# Side-chain swaps in a nanobody against a Saccharibacillus metallo-endopeptidase

Our target is an ImmA/IrrE family metallo-endopeptidase from Saccharibacillus: MNRILIERTINDVLTRSNSQIEVVLEHLFPGKRLIGGKYNLDENRITLYLGVLEQQCKLLFDSLEPFEEYVRVVLAHELGHAHDPELDYLSERLVNIRGKLSRTRVSLRLEENAWRYADDLLRRENPAIFDTIMGYSLSGYYELLPEYAHYAESAATTA

Our starting nanobody, numbered straight along the chain, is: QVQLVESGGGMVQPGGSLRLSCAASGFRIRVFLMSWVRRAPGKGPEWVSSILVAPDNELYADSVKGRFTISRDNAKNTLYLQMNSLKPEDTALYYCAKSDLLNLGDFDDWGQGTQVTVSS

Modelled complex:
Amino acid sequence: MNRILIERTINDVLTRSNSQIEVVLEHLFPGKRLIGGKYNLDENRITLYLGVLEQQCKLLFDSLEPFEEYVRVVLAHELGHAHDPELDYLSERLVNIRGKLSRTRVSLRLEENAWRYADDLLRRENPAIFDTIMGYSLSGYYELLPEYAHYAESAATTA
Amino acid sequence: QVQLVESGGGMVQPGGSLRLSCAASGFRIRVFLMSWVRRAPGKGPEWVSSILVAPDNELYADSVKGRFTISRDNAKNTLYLQMNSLKPEDTALYYCAKSDLLNLGDFDDWGQGTQVTVSS
Repeated sequence: MNRILIERTINDVLTRSNSQIEVVLEHLFPGKRLIGGKYNLDENRITLYLGVLEQQCKLLFDSLEPFEEYVRVVLAHELGHAHDPELDYLSERLVNIRGKLSRTRVSLRLEENAWRYADDLLRRENPAIFDTIMGYSLSGYYELLPEYAHYAESAATTA
Repeated sequence: QVQLVESGGGMVQPGGSLRLSCAASGFRIRVFLMSWVRRAPGKGPEWVSSILVAPDNELYADSVKGRFTISRDNAKNTLYLQMNSLKPEDTALYYCAKSDLLNLGDFDDWGQGTQVTVSS
């Protein structure tokens, strides 16, 4: 992993976003699972866990060749949370919602907001890597929510 | 509802083998990042292995490479960990975990764990 190249990539994305958000780099692989990136609302800080991001890139692409772009996409997604005008509202809803499906629906909205921002920020000539990462990120929500299982079945039949 | 139920743990002598299973319900394992994580007595959790079912890629912690094999049976919706050449250091409570790949949402689900004890 070329640390200097990654730091340049981070600075490029922050400049494109016109963001003053602190980005901290860690390698931590703690028992909190494989967390690649996280936005902390209270500290207005993004942390990127580069060792975890390498593992995720290998799992998704079977290669580190796209690693620089992988980091760029994950950072743009975290910036999407930071710039989401609904973040405070939806986060407070999550504190008060008790049902797991209802919480999943609110979480999906947060993720879709973040991905919309990332897409706008990184609008690119070669979207294949972006679409793969976003698709996998969102597919878990669609798997867990019954309304999306029905949509998949409906798409298999003509309207 | 999401459920993960681990089984297959037990007591074994050094050099022995065990096969852990994790039966999943409420979701298809092929959609998520599936992992084995262990917690040794008095220690924090330690990542052991992960599999992303599509495109069928696997990763292992250095401490278990060559000895442990992660696999799954999509028809049974079950994750496995084949553990060979077991060492006393492998003694831990082993958990099956489901997460999204990027860990961008709070989708972590865990089983209760299954105990593996390696001693003579």

Every structure here is predicted, and every binding effect is computed from those models, not measured.

## V31Y

What V31Y produces is weaker predicted binding than the start, our first reference. In CDR1, Val31 rests against the target's Ser139 and Glu143. With tyrosine there, the complex cannot be modelled reliably, so contacts offer no explanation. We keep valine.

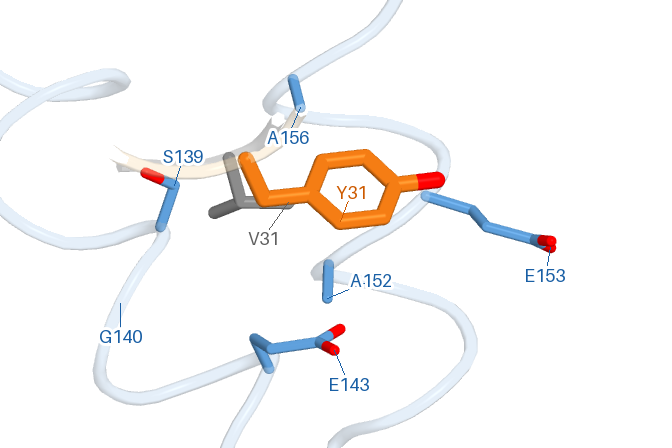
V31Y is shown near Ser139 and Glu143, with the old side chain gray, the new one orange and target residues blue. These views use one predicted model apiece and draw its polar contacts as dashes; the text follows the consensus of the predictions, so the two can differ.

## L101Q+G105N

Now we change CDR3 with L101Q+G105N, and the outcome is a steep predicted decline. Leu101 lies against the target's Gln56, Leu60 and Tyr136, its backbone hydrogen-bonded to Gln56, while Gly105 grazes target Tyr141. This design has no trustworthy placement. Polar glutamine may suit that greasy patch poorly, or the loop may need glycine's flexibility. We take neither swap.

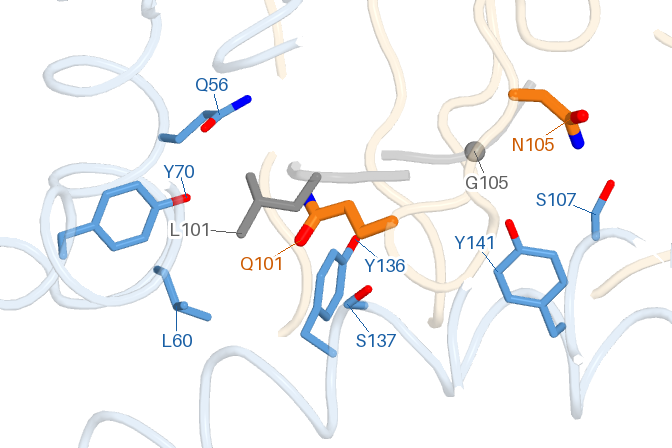
L101Q+G105N is overlaid on the reference pose, near target Gln56, Leu60, Tyr136 and Tyr141.

## L52I+L59N

With L52I+L59N in place, modelled binding falls. In CDR2, Ile52 keeps leucine's contacts with target Leu59 and Tyr136 but loses Leu60. The binder's own Leu59, on becoming asparagine, trades packing against target Gln55 and Lys58 for a hydrogen bond to the Gln55 backbone. Lost nonpolar contact at either position could be the cost, and the reference stands.

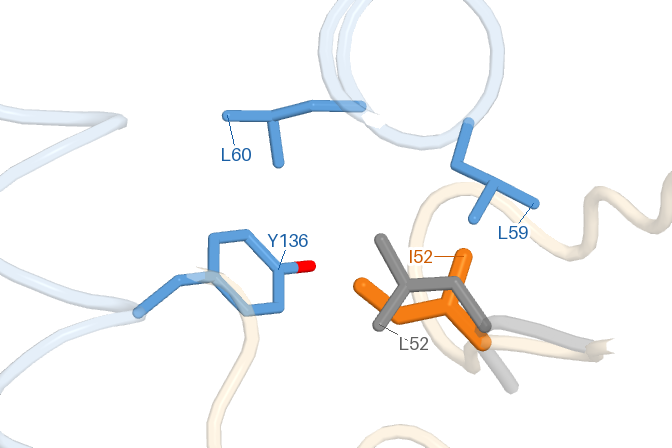
L52I is shown beside target Leu59, Leu60 and Tyr136.

## L59F+L102E

If the binder takes on L59F+L102E, its engagement is expected to be severely impaired. Leu102 in CDR3 normally sits against target Trp115 and Ser137, where burying a charge could be expensive. Phenylalanine might also crowd the target helix carrying Gln55 and Lys58. Without a dependable model these remain guesses, and we drop both swaps.

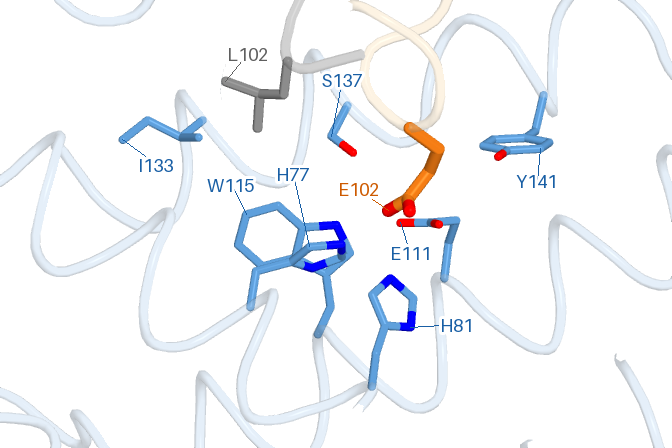
L102E is overlaid on the reference pose, among target His77, Glu111, Trp115 and Ser137.

## P55L

Introduced into the reference, P55L produces a large gain in predicted binding. Pro55 in CDR2 has no consistent partner, whereas leucine reaches target Leu60 and Tyr136. The binder's Ala54 also settles against Tyr136, and its Leu33 against target Leu59, although some contacts elsewhere lapse. Leucine plausibly covers a hydrophobic patch between helices, and removing proline may help the loop adjust. This becomes our reference.

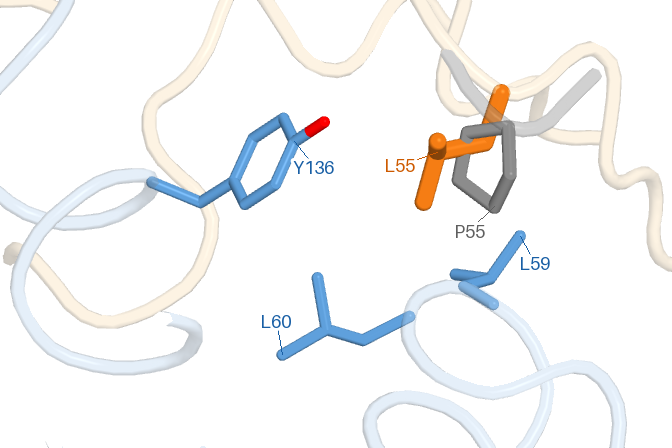
P55L is shown with target Leu59, Leu60 and Tyr136.

## L33V+D100H

The L33V+D100H design's predicted affinity rises above the reference. Val33 in CDR1 touches target Leu59, just as leucine does. In CDR3, Asp100 contacts target Ser137, while histidine lies against Gly140 and Tyr141. The backbone of the binder's Leu102 also gains a hydrogen bond to target Gln56. A ring may suit the flat surface beside a helical glycine, but we cannot credit either swap alone. Both go forward.

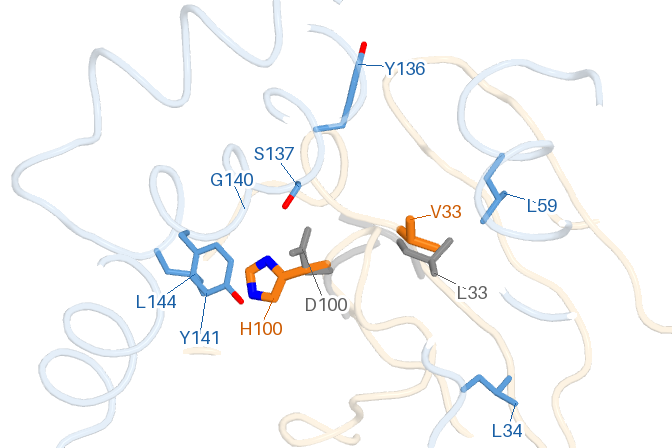
L33V+D100H is shown with target Leu59, Ser137, Gly140 and Tyr141.

## F32Y+L101R

What F32Y+L101R produces is far weaker computed binding. Tyr32 in CDR1 adds a hydrogen bond to the backbone of target Gly140 but loses phenylalanine's contact with Leu144. Arg101 hydrogen-bonds to target Ser139 and still touches Tyr136, yet abandons Gln56 and Leu60. The new polar bonds apparently cannot repay what is lost, so we discard the pair.

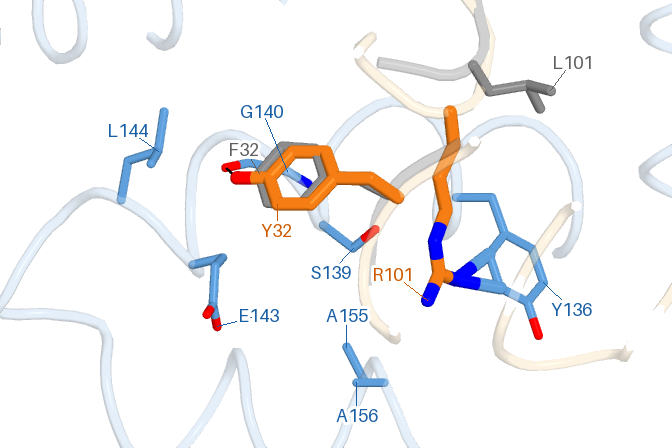
F32Y+L101R is shown with target Tyr136, Ser139, Gly140 and Leu144.

## L55I

We make the swap L55I, and the predicted outcome is a decline. Isoleucine still meets target Leu60 but misses Tyr136, and the binder's Leu102 loses its backbone bond to target Gln56. These side chains are similarly greasy, so shape probably matters here: isoleucine branches closer to the backbone. Leucine stays.

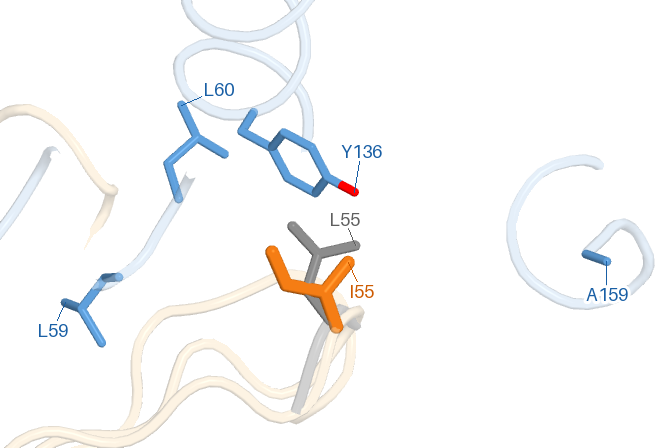
L55I is shown near target Leu60 and Tyr136.

## R28Y+S50R

With R28Y+S50R in place, modelled binding stays about level. In CDR1, Tyr28 gives up arginine's salt bridge to target Glu143, keeps the backbone hydrogen bond and adds contact with Ala156. In CDR2, Ser50 only brushes target Leu59, whereas arginine leans on it and hydrogen-bonds to Gln55. Gains and losses may cancel, and we keep the reference.

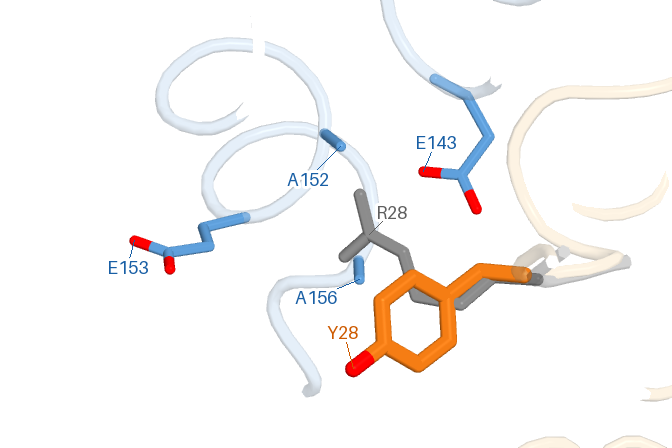
R28Y is shown with target Glu143 and Ala156.

## L55H

If the binder takes on L55H, its engagement is predicted to be impaired. Histidine touches target Leu60 and Tyr136, as leucine does, and even hydrogen-bonds to Tyr136 and the Leu60 backbone. Elsewhere, the binder's Arg30 loses a bond to the backbone of target Ala156. Perhaps stripping water from a polar ring costs more than the new bonds return. We retain leucine.

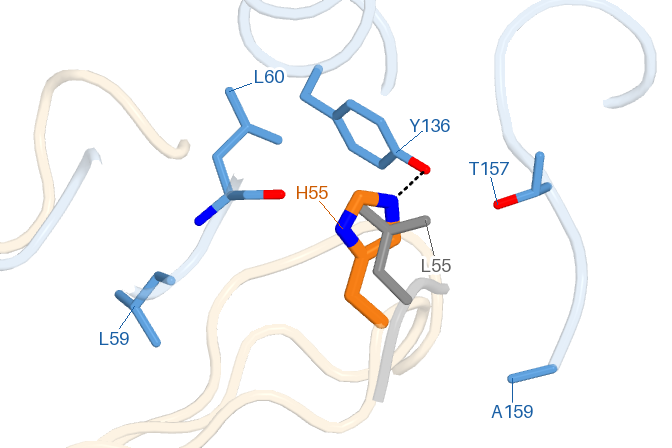
L55H is shown beside target Leu59, Leu60 and Tyr136.

## F32S+L102V

Introduced into the reference, F32S+L102V produces a heavy loss in computed binding. Serine gives up Phe32's hold on target Gly140, Glu143 and Leu144. Val102 meets target Val74 in place of His77, Trp115 and Ser137, and loses the backbone bond to Gln56. The whole binder shifts, and its Leu104 leaves target Leu34. The smaller side chains probably leave gaps, and neither is kept.

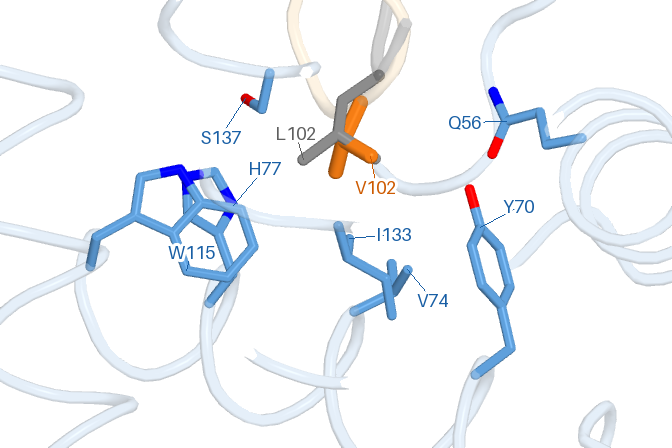
L102V is shown among target Val74, His77, Trp115 and Ser137.

## V31N

The V31N design's predicted affinity stays roughly level with the reference. Val31 here touches target Glu143 and Ala156. Asparagine lets go of Ala156, hydrogen-bonds to Glu143 and uses its backbone to bond with Ser139 and Gly140. Those bonds may simply replace ones made with water. The reference is unchanged.

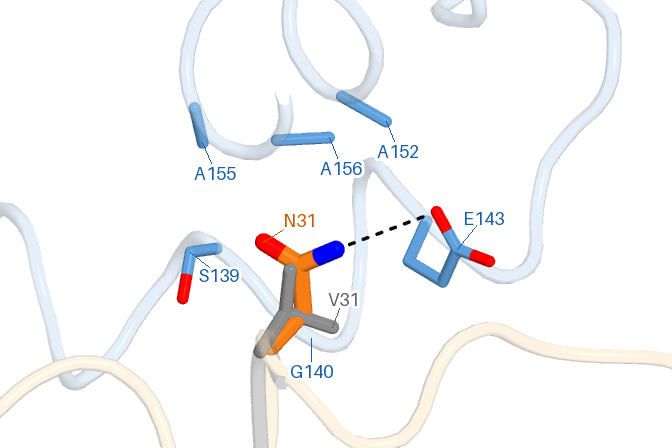
V31N is shown with target Ser139, Gly140 and Glu143.

## K98R

What K98R produces is essentially unaltered binding in the model. Lys98 in CDR3 skims target Leu144, and arginine makes fuller contact while keeping the positive charge. That extra touch seems to be worth little, so lysine remains.

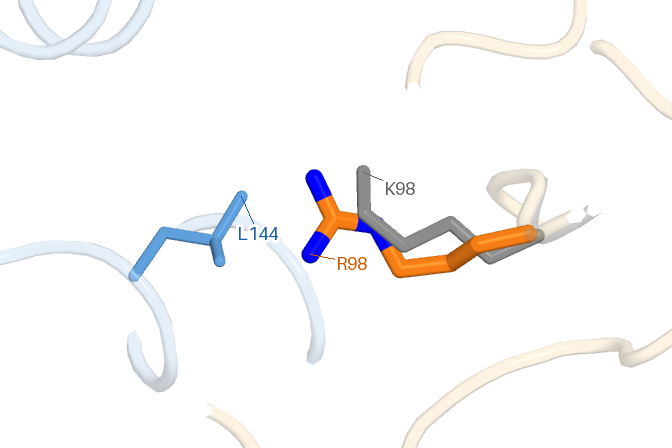
K98R is shown next to target Leu144.

## H100Y

We change the binder by H100Y, and the predicted outcome is no real change. Tyrosine lies against target Gly140 and Tyr141 just as histidine does, suggesting that either flat ring serves. We stay with histidine.

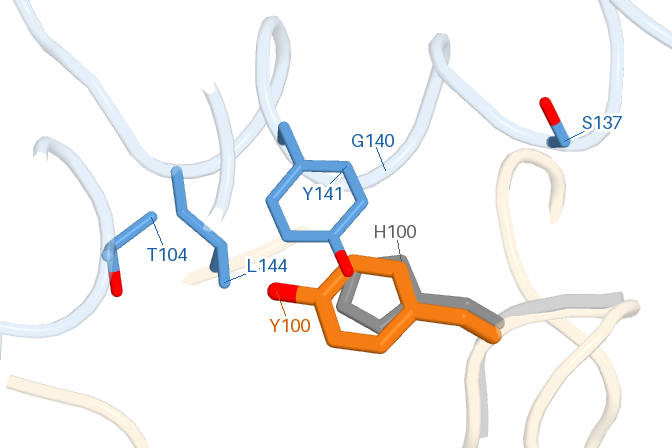
H100Y is shown with target Gly140 and Tyr141.

## V31Y on the current reference

With V31Y in place, predicted binding rises. Tyrosine keeps valine's contacts with target Glu143 and Ala156 and extends to Ser139, Ala152 and Glu153. That broader coverage seems to outweigh losses elsewhere, including the bond from binder Arg30 to target Ala156.

Remember that this same swap fares worse on the starting nanobody. The intervening swaps may seat the binder well enough to accommodate the ring. This becomes our reference.

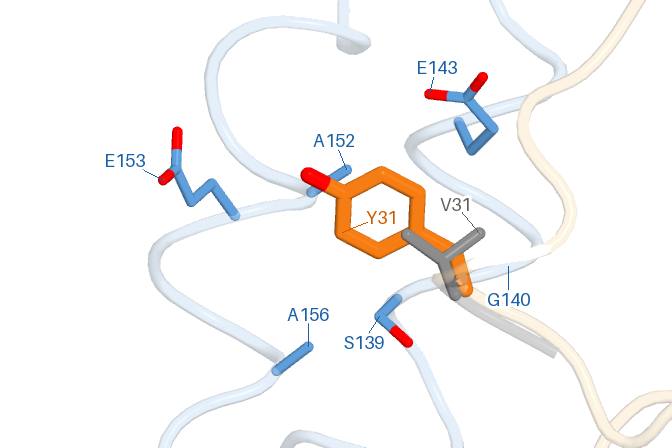
V31Y is shown among target Ser139, Glu143, Ala152, Glu153 and Ala156.

## Y31S

If the binder takes on Y31S, its engagement is expected to be preserved. Serine loses target Ala152, Glu153 and Ala156, but hydrogen-bonds to Glu143 and, through its backbone, to Ser139 and Gly140. These bonds may compensate, although asparagine makes similar ones and only matches valine. The contacts do not explain that difference. We keep tyrosine.

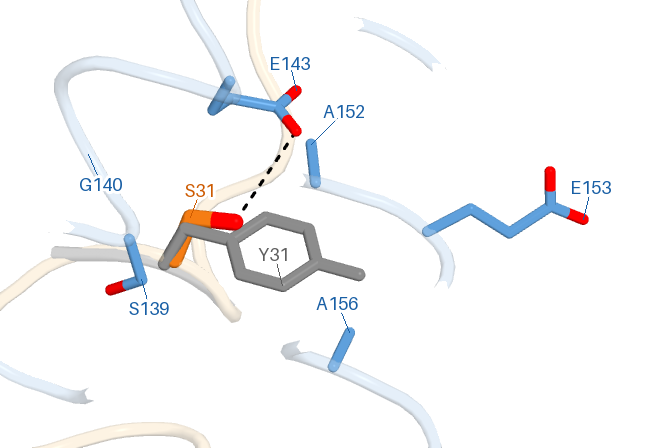
Y31S is shown with target Ser139, Gly140 and Glu143.

## V31Y+L33V+P55L+D100H

Our best design carries V31Y+L33V+P55L+D100H. Its interface is confidently modelled, and it is predicted to bind far better than the start.

Here is its sequence: QVQLVESGGGMVQPGGSLRLSCAASGFRIRYFVMSWVRRAPGKGPEWVSSILVALDNELYADSVKGRFTISRDNAKNTLYLQMNSLKPEDTALYYCAKSHLLNLGDFDDWGQGTQVTVSS

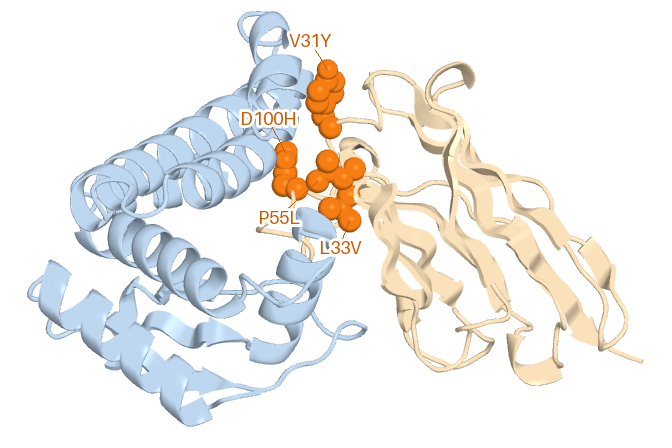
The whole complex shows the target in pale blue, the binder in pale orange and the V31Y+L33V+P55L+D100H side chains as orange spheres.

So what does this target want? The predictions favor hydrophobic cover over its Leu59, Leu60 and Tyr136, supplied by the binder's Val33, Leu52, Leu55, Leu59 and Leu101. Position 55 is the clearest case, with leucine ahead of proline, isoleucine and histidine.

Along the target helix from Gly140 to Leu144, they favor rings: phenylalanine at binder position 32, and histidine or tyrosine at 100. Binder Leu102 rests against target Trp115, while Arg28, Asn57 and Asp109 add polar links to target Glu143, the Leu59 backbone and Lys100, respectively. Binder position 31 depends on context, accepting tyrosine or serine once the other swaps are present.

The predictions disfavor polar or charged replacements for the binder's Leu59, Leu101 and Leu102, and shrinking its Phe32 and Leu102, though that evidence comes from paired swaps. At these hydrophobic positions, they favor keeping a well-fitted nonpolar side chain over trading it for a hydrogen bond.